User: The target is a putative secreted protein from Desulfobaculum xiamenense: MRAASSNAARTTARTMDGSMRKHVLRQSDDGKTVNIALGDELLLHLAENPTTGYGWEFSSPLEATGVSLLYDTFEPPTSRNDGAGGLRILTLRAQKKGQTILKLAYRRPWEREEDTPMRITFTLNIM

The starting minibinder is: MSRLEELEFILEGNDSGNDPSLMAGVAREPDGIYMWARKRDRKSGKVEPLLVEKAESEEEYEEMKREFLEKLEEILQ

Co-folded model of the target and the binder:
């Protein structure tokens, strides 16, 4: 539905009384604006193949963004087919009301950040 | 598992060790075999590169791997 794309994260149902919710964002949600409530969790589901040296890095310190990192987990691929990578799940918590921008780059330690093949950006409205 | 055994496990492309902020691996590229390690700071989310070394062949990689792991262990102290 077109209306769902303005809030690109998948959420559980919530009430207006401020119940905690979880919001899932994927690489395909790059460039979207997400409305989340203070205290909500944001789960970034990012494809990552560490055998290439690439990994997802935040482009700026999280302290400046109003979110904090709760968990950083990696689920290896269940199949060896087609050079499949795994899934990096970065779980964040909304800590400060306001609009903020969350940027990530997919980069390798021996390459400059500006040479990364992939960047993603999410705009967060923390209410 | 000893610290070096844990680091070797992580280096071989598996991040299931006891420190999920530590990432390490081996990347095989046309110009060489890169051993790399980096650590994500939990508060900032910032990733710090810890060590990167390049081997020119699988044989050189096997010869270099122990020293790489020993250097990494020293950095992590």
């Amino acid at each position: 539905m077109r209306a769902a794309s303005s809030n690109a994260a998948r959420t559980t149902a919530r009430t207006m009384d401020g119940s905690m919710r979880k919001h899932v964002l994927r690489q395909s949600d790059d460039g979207k604006t997400v409305n989340i409530a203070l205290g909500d969790e944001l789960l970034l589901h990012l494809a990552e193949n560490p055998t290439t040296g690439y990994g997802w890095e935040f482009s700026s310190p999280l302290e400046a963004t109003g979110v904090s990192l709760l968990y950083d987990t990696f689920e290896p691929p269940t199949s060896r087919n087609d050079g499949a990578g795994g899934l990096r799940i970065l779980t964040l918590r909304a800590q400060k009301k306001g609009q903020t921008i969350l940027k990530l780059a997919y980069r390798r330690p021996w390459e400059r950040e500006e040479d990364t093949p992939m960047r993603i950006t999410f705009t967060l409205n923390i209410m | 598992m000893s610290r070096l055994e844990e680091l070797e496990f992580i280096l071989e492309g598996n991040d299931s060790g006891n420190d999920p902020s530590l990432m390490a691996g081996v990347a095989r590229e046309p110009d060489g075999i890169y051993m790399w390690a980096r650590k994500r700071d939990r508060k900032s989310g910032k990733v710090e590169p810890l060590l990167v070394e390049k081997a020119e062949s699988e044989e050189e990689y096997e010869e270099m791997k122990r020293e790489f792991l020993e250097k990494l262990e020293e950095i992590l102290q």

Every structure and binding effect here is computed rather than measured.

Is leucine in place of the binder's Gly45 predicted to strengthen or weaken binding?

Expert: Predicted to weaken it greatly. Gly45, in the third strand, grazes target Phe58 and Leu62, while the leucine candidate has no reliable placement. Glycine's small size or backbone freedom may be needed here.

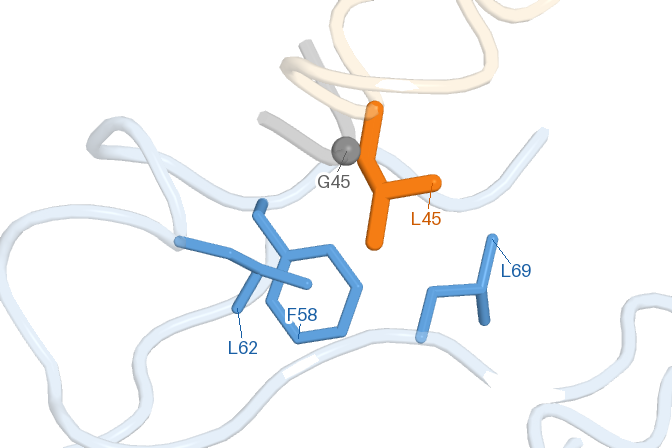
Leucine in place of Gly45 near target Phe58, Leu62 and Leu69, with the old side chain gray, the new orange and target residues blue. Throughout, dashed lines are the polar contacts of just the one model drawn; the text goes by what most predictions agree on, which may be fewer bonds.

User: Do lysine in place of Arg28 and glutamate in place of Arg42 tighten or loosen the modelled complex?

Expert: They loosen it. First-strand position 28 loses a faint touch on target Thr51. Loop position 42 trades a hydrogen bond to target Leu70's backbone for a brush with Leu69. Neither substitution can be blamed alone.

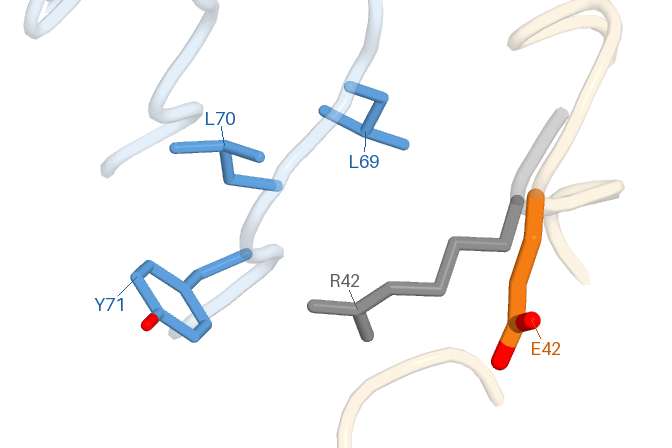
Glutamate in place of Arg42, with target Leu69, Leu70 and Tyr71.

User: Is predicted binding lower or higher with isoleucine in place of Ser21?

Expert: Higher, making this the baseline. The loop serine has no lasting contact, whereas isoleucine lies against target Asp72. The added packing may outweigh binder Arg38's lost hydrogen bond to target Tyr54.

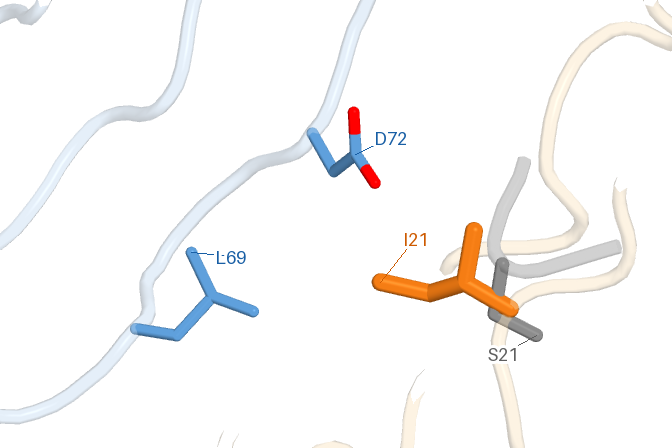
Isoleucine in place of Ser21, with target Leu69 and Asp72.

User: What does histidine in place of Arg38 do to predicted affinity?

Expert: Reduces it sharply. From the second strand, arginine hydrogen-bonds to the target backbone at Gly53 and Arg107. Histidine, probably too short, keeps only the contact with target Pro109. The binder repositions, losing backbone bonds to target Trp56, Leu62 and Leu70.

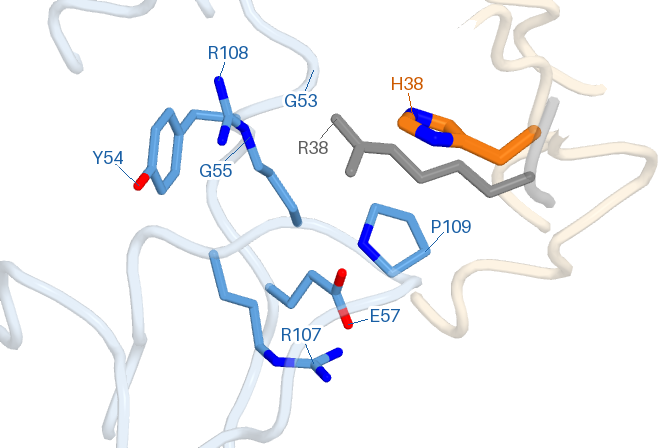
Histidine in place of Arg38, with target Gly53, Arg107 and Pro109.

User: What's leucine in place of Arg42 likely to do to binding?

Expert: Likely nothing, so the baseline stays. Nonpolar packing against target Leu69 replaces the hydrogen bond to Leu70, apparently an even trade.

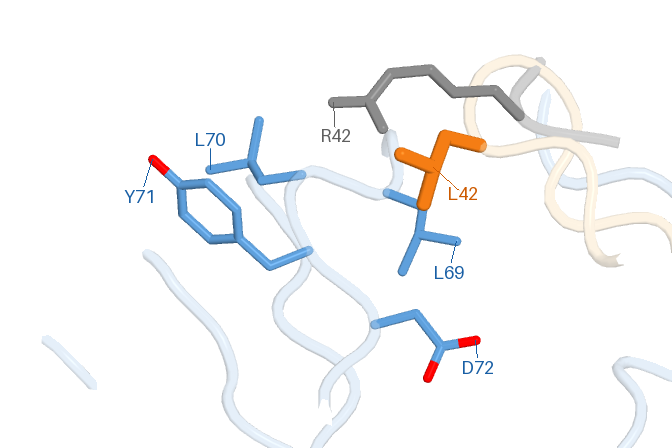
Leucine in place of Arg42, with target Leu69 and Leu70.

User: Is tyrosine in place of Trp36 predicted to strengthen or weaken binding?

Expert: Predicted to strengthen it, and it joins the baseline. This second-strand ring still meets target Gly53 and Trp110, and now also touches Pro109 and hydrogen-bonds to Pro50's backbone. An aromatic ring with a hydroxyl tip seems to suit this loop-rich patch.

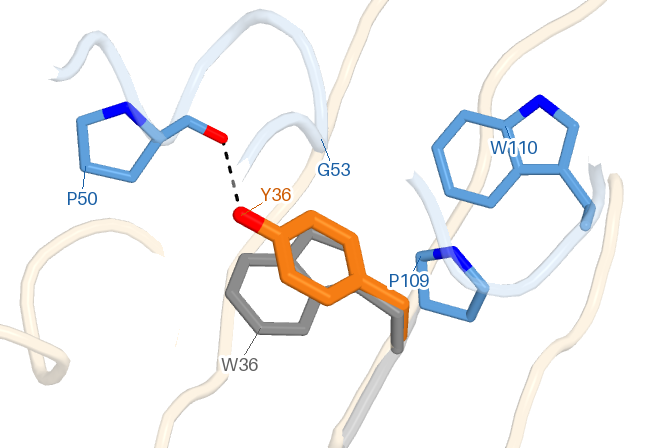
Tyrosine in place of Trp36, with target Pro50, Gly53, Pro109 and Trp110.

User: Does aspartate in place of Ile21 tighten or loosen the modelled complex?

Expert: It loosens it. The contact with target Asp72 disappears, and a short, charged side chain may be a poor substitute for isoleucine's bulk.

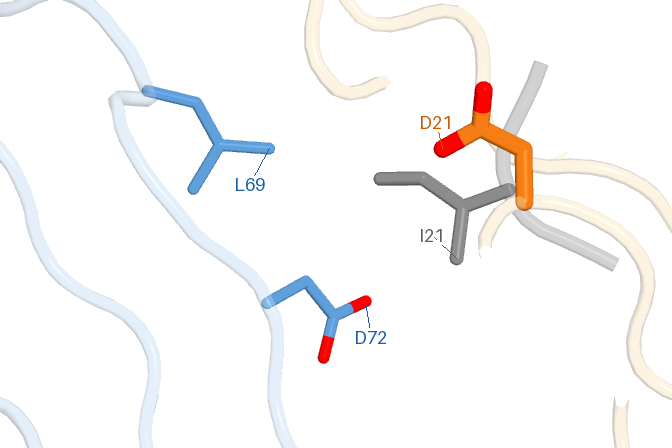
Aspartate in place of Ile21, with target Leu69 and Asp72.

User: Is predicted binding lower or higher with leucine in place of both Tyr34 and Ser44?

Expert: Lower. Second-strand position 34 still meets target Trp110, but loop position 44 loses its backbone hydrogen bond with target Leu62. The binder settles differently, gaining a backbone bond to target Phe58 while its Ala27 leaves target Trp110. Either substitution could be responsible.

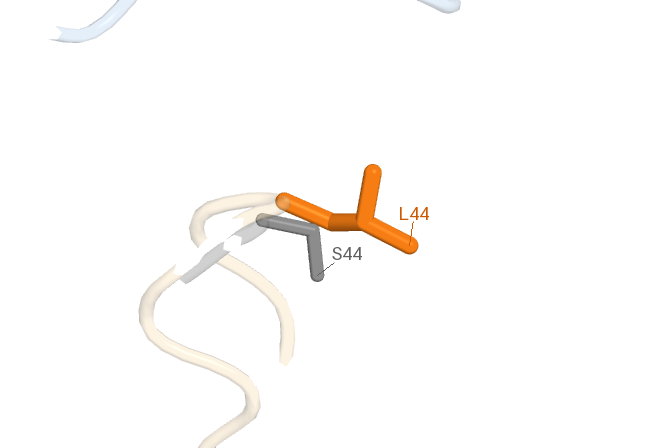
Leucine in place of Ser44, with the old binder overlaid on the new pose and no target residue close enough to draw.

User: What do isoleucine in place of Lys46 and threonine in place of Val47 do to predicted affinity?

Expert: They raise it, and both enter the baseline. In the third strand, isoleucine keeps lysine's contact with target Pro61 and adds Ser60, while threonine, like valine, rests against target Glu57. Branched residues suit strands and a hydroxyl may suit glutamate, but the credit cannot be divided.

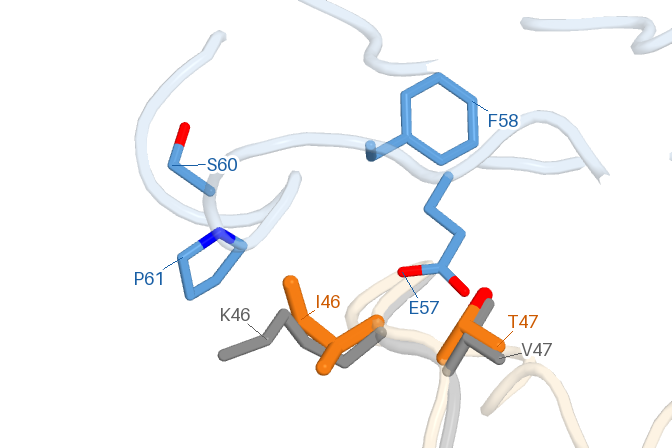
Isoleucine in place of Lys46 and threonine in place of Val47, with target Glu57, Ser60 and Pro61.

User: What are glutamate in place of Ile21 and aspartate in place of Glu29 likely to do?

Expert: Likely nothing to binding, and neither is kept. Position 21 loses target Asp72, while first-strand position 29 keeps its salt bridge to target Arg108 with less packing. The contacts don't explain the tolerance, but an acid at 21 is apparently not always costly.

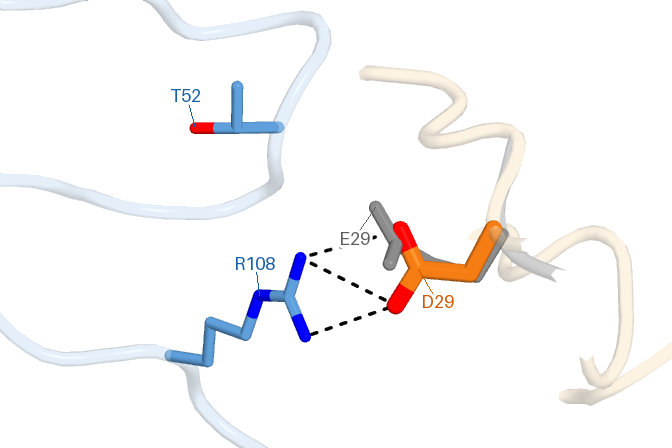
Aspartate in place of Glu29, with target Thr52 and Arg108.

User: Is proline in place of Arg40 predicted to strengthen or weaken binding?

Expert: Predicted to weaken it greatly. Despite target Arg88's nearby positive charge, this second-strand arginine hydrogen-bonds to target Trp56's backbone and forms a salt bridge with Asp72. Proline does neither and may distort the strand, and the binder moves.

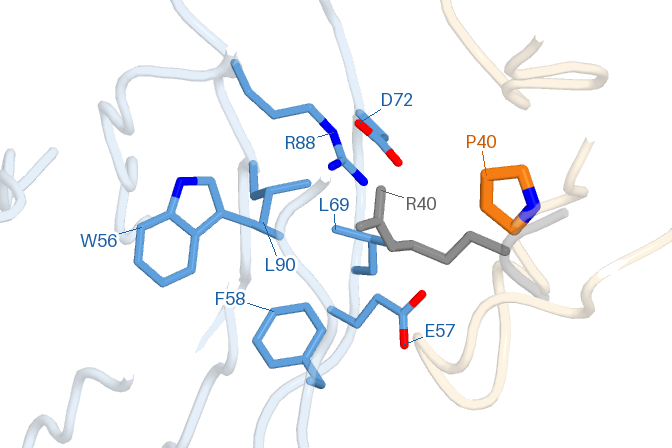
Proline in place of Arg40, with target Trp56, Asp72 and Arg88.

User: Do threonine in place of Ser2 and alanine in place of Asn18 tighten or loosen the modelled complex?

Expert: They tighten it, and both join the baseline. Neither loop position holds a target contact before or after, but binder Ser16 now meets target Phe74. Any explanation, such as a better-shaped loop, is indirect and uncertain.

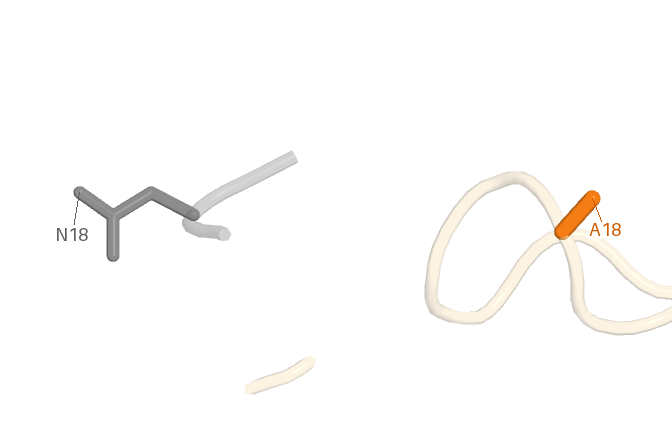
Alanine in place of Asn18, with the old binder overlaid on the new pose and no target residue close enough to draw.

User: Is predicted binding lower or higher with lysine in place of Ser16?

Expert: Lower. The loop serine touches target Phe74 and hydrogen-bonds to Arg88. Lysine does neither, perhaps being too long and repelled by that arginine. Binder Arg40 also leaves target Phe58 and Leu90.

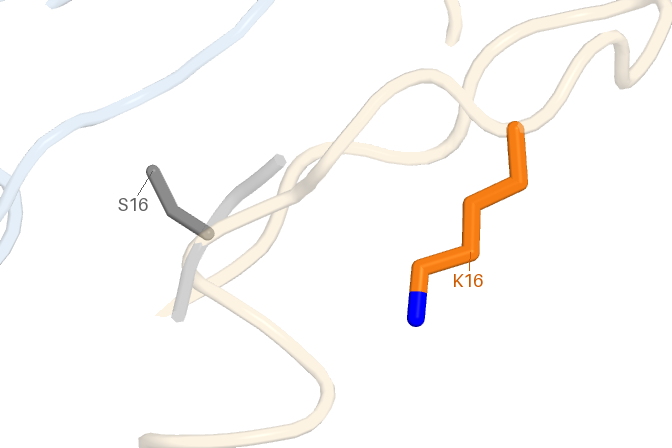
Lysine in place of Ser16, with the old binder overlaid on the new pose and no target residue close enough to draw.

User: What do glutamate in place of Gly13 and lysine in place of Thr47 do to predicted affinity?

Expert: They reduce it sharply. Loop position 13 loses its backbone hydrogen bond to target Arg80, and binder Ser16 leaves target Phe74. Lysine still lies against target Glu57 but gains no salt bridge. The loop may need glycine's flexibility, though neither substitution is isolated.

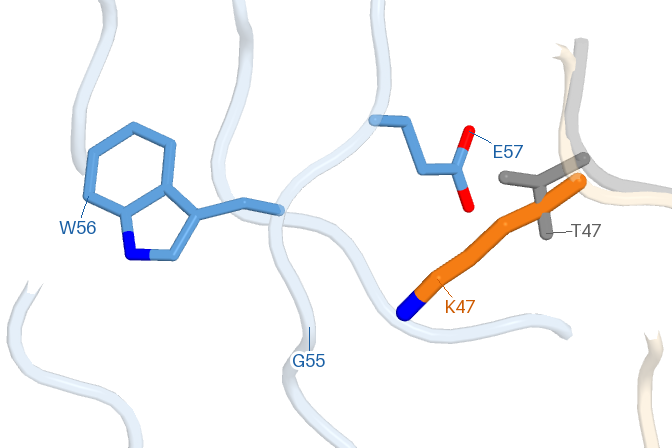
Lysine in place of Thr47, with target Gly55, Trp56 and Glu57.

User: What's leucine in place of both Asp15 and Tyr34 likely to do to binding?

Expert: Likely diminish it. Loop position 15 loses a light touch on target Phe74, and binder Ser16 leaves it too. Leu34 still reaches target Trp110, but binder Ala27 again does not. That hints that tyrosine's ring supports this patch, although Leu34 never appears alone.

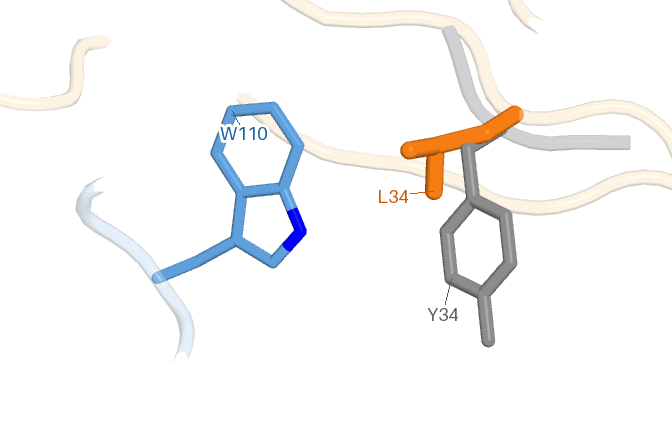
Leucine in place of Tyr34, with target Trp110.

User: Is tyrosine in place of Arg40 predicted to strengthen or weaken binding?

Expert: Predicted to weaken it greatly, leaving no dependable docked arrangement. Arginine bonds to target Trp56 and Asp72 while lying along Phe58 and Leu90. Like proline, tyrosine lacks the flexible, positively charged arm this site seems to need.

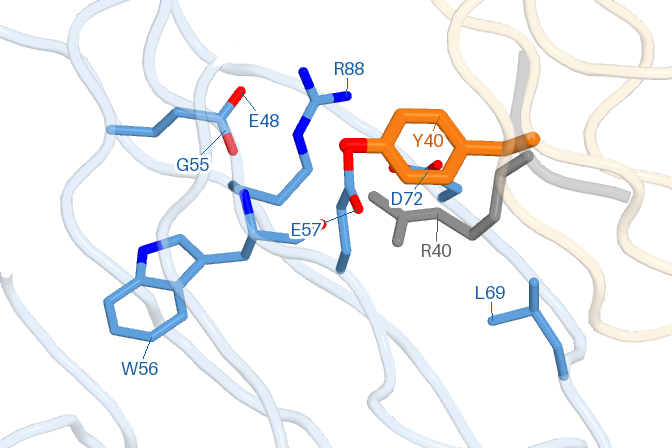
Tyrosine in place of Arg40, overlaid on the earlier pose, with target Trp56, Asp72 and Arg88.

User: Do asparagine in place of Ile21 and methionine in place of Arg38 tighten or loosen the modelled complex?

Expert: They loosen it. Position 21 only skims target Asp72 either way. Methionine keeps target Pro109 but loses arginine's bonds to the Gly53 and Arg107 backbone and its salt bridge with Glu57. Given the histidine candidate, position 38 is the likelier cause.

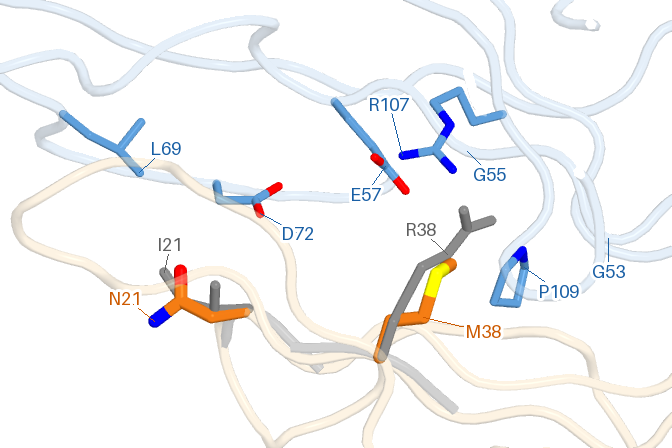
Methionine in place of Arg38 and asparagine in place of Ile21, with target Gly53, Glu57, Asp72, Arg107 and Pro109.

User: Which design comes out best?

Expert: The baseline carrying Thr2, Ala18, Ile21, Tyr36, Ile46 and Thr47, predicted to bind far better than the start and with a confidently modelled interface: MTRLEELEFILEGNDSGADPILMAGVAREPDGIYMYARKRDRKSGITEPLLVEKAESEEEYEEMKREFLEKLEEILQ

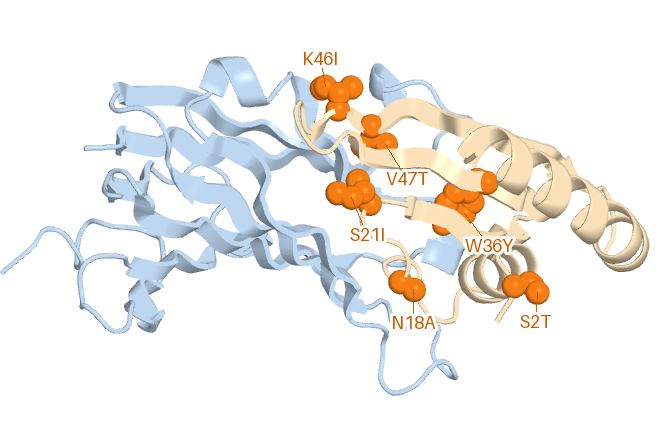
The final complex, with the target pale blue, the binder pale orange and side chains that differ from the start as orange spheres.

User: What does this target want from a binder?

Expert: The predictions favor arginines at binder positions 38 and 40, reaching the target's backbone and its Glu57 and Asp72. Around target Pro109 and Trp110 they favor tyrosine at 36 and probably 34, backed by nonpolar Ala27 and Val52, with an acid at 29 facing target Arg108.

They also favor glycine at 45, serine at 16 and, less firmly, isoleucine at 21. Isoleucine at 46 and threonine at 47 help as a pair, as do threonine at 2 and alanine at 18. Binder Gly13 and Ser44 supply backbone hydrogen bonds that seem worth preserving, while position 42 accepts leucine.

The predictions argue against replacing either central arginine, adding bulk at 45, or placing lysine at 16 or aspartate at 21.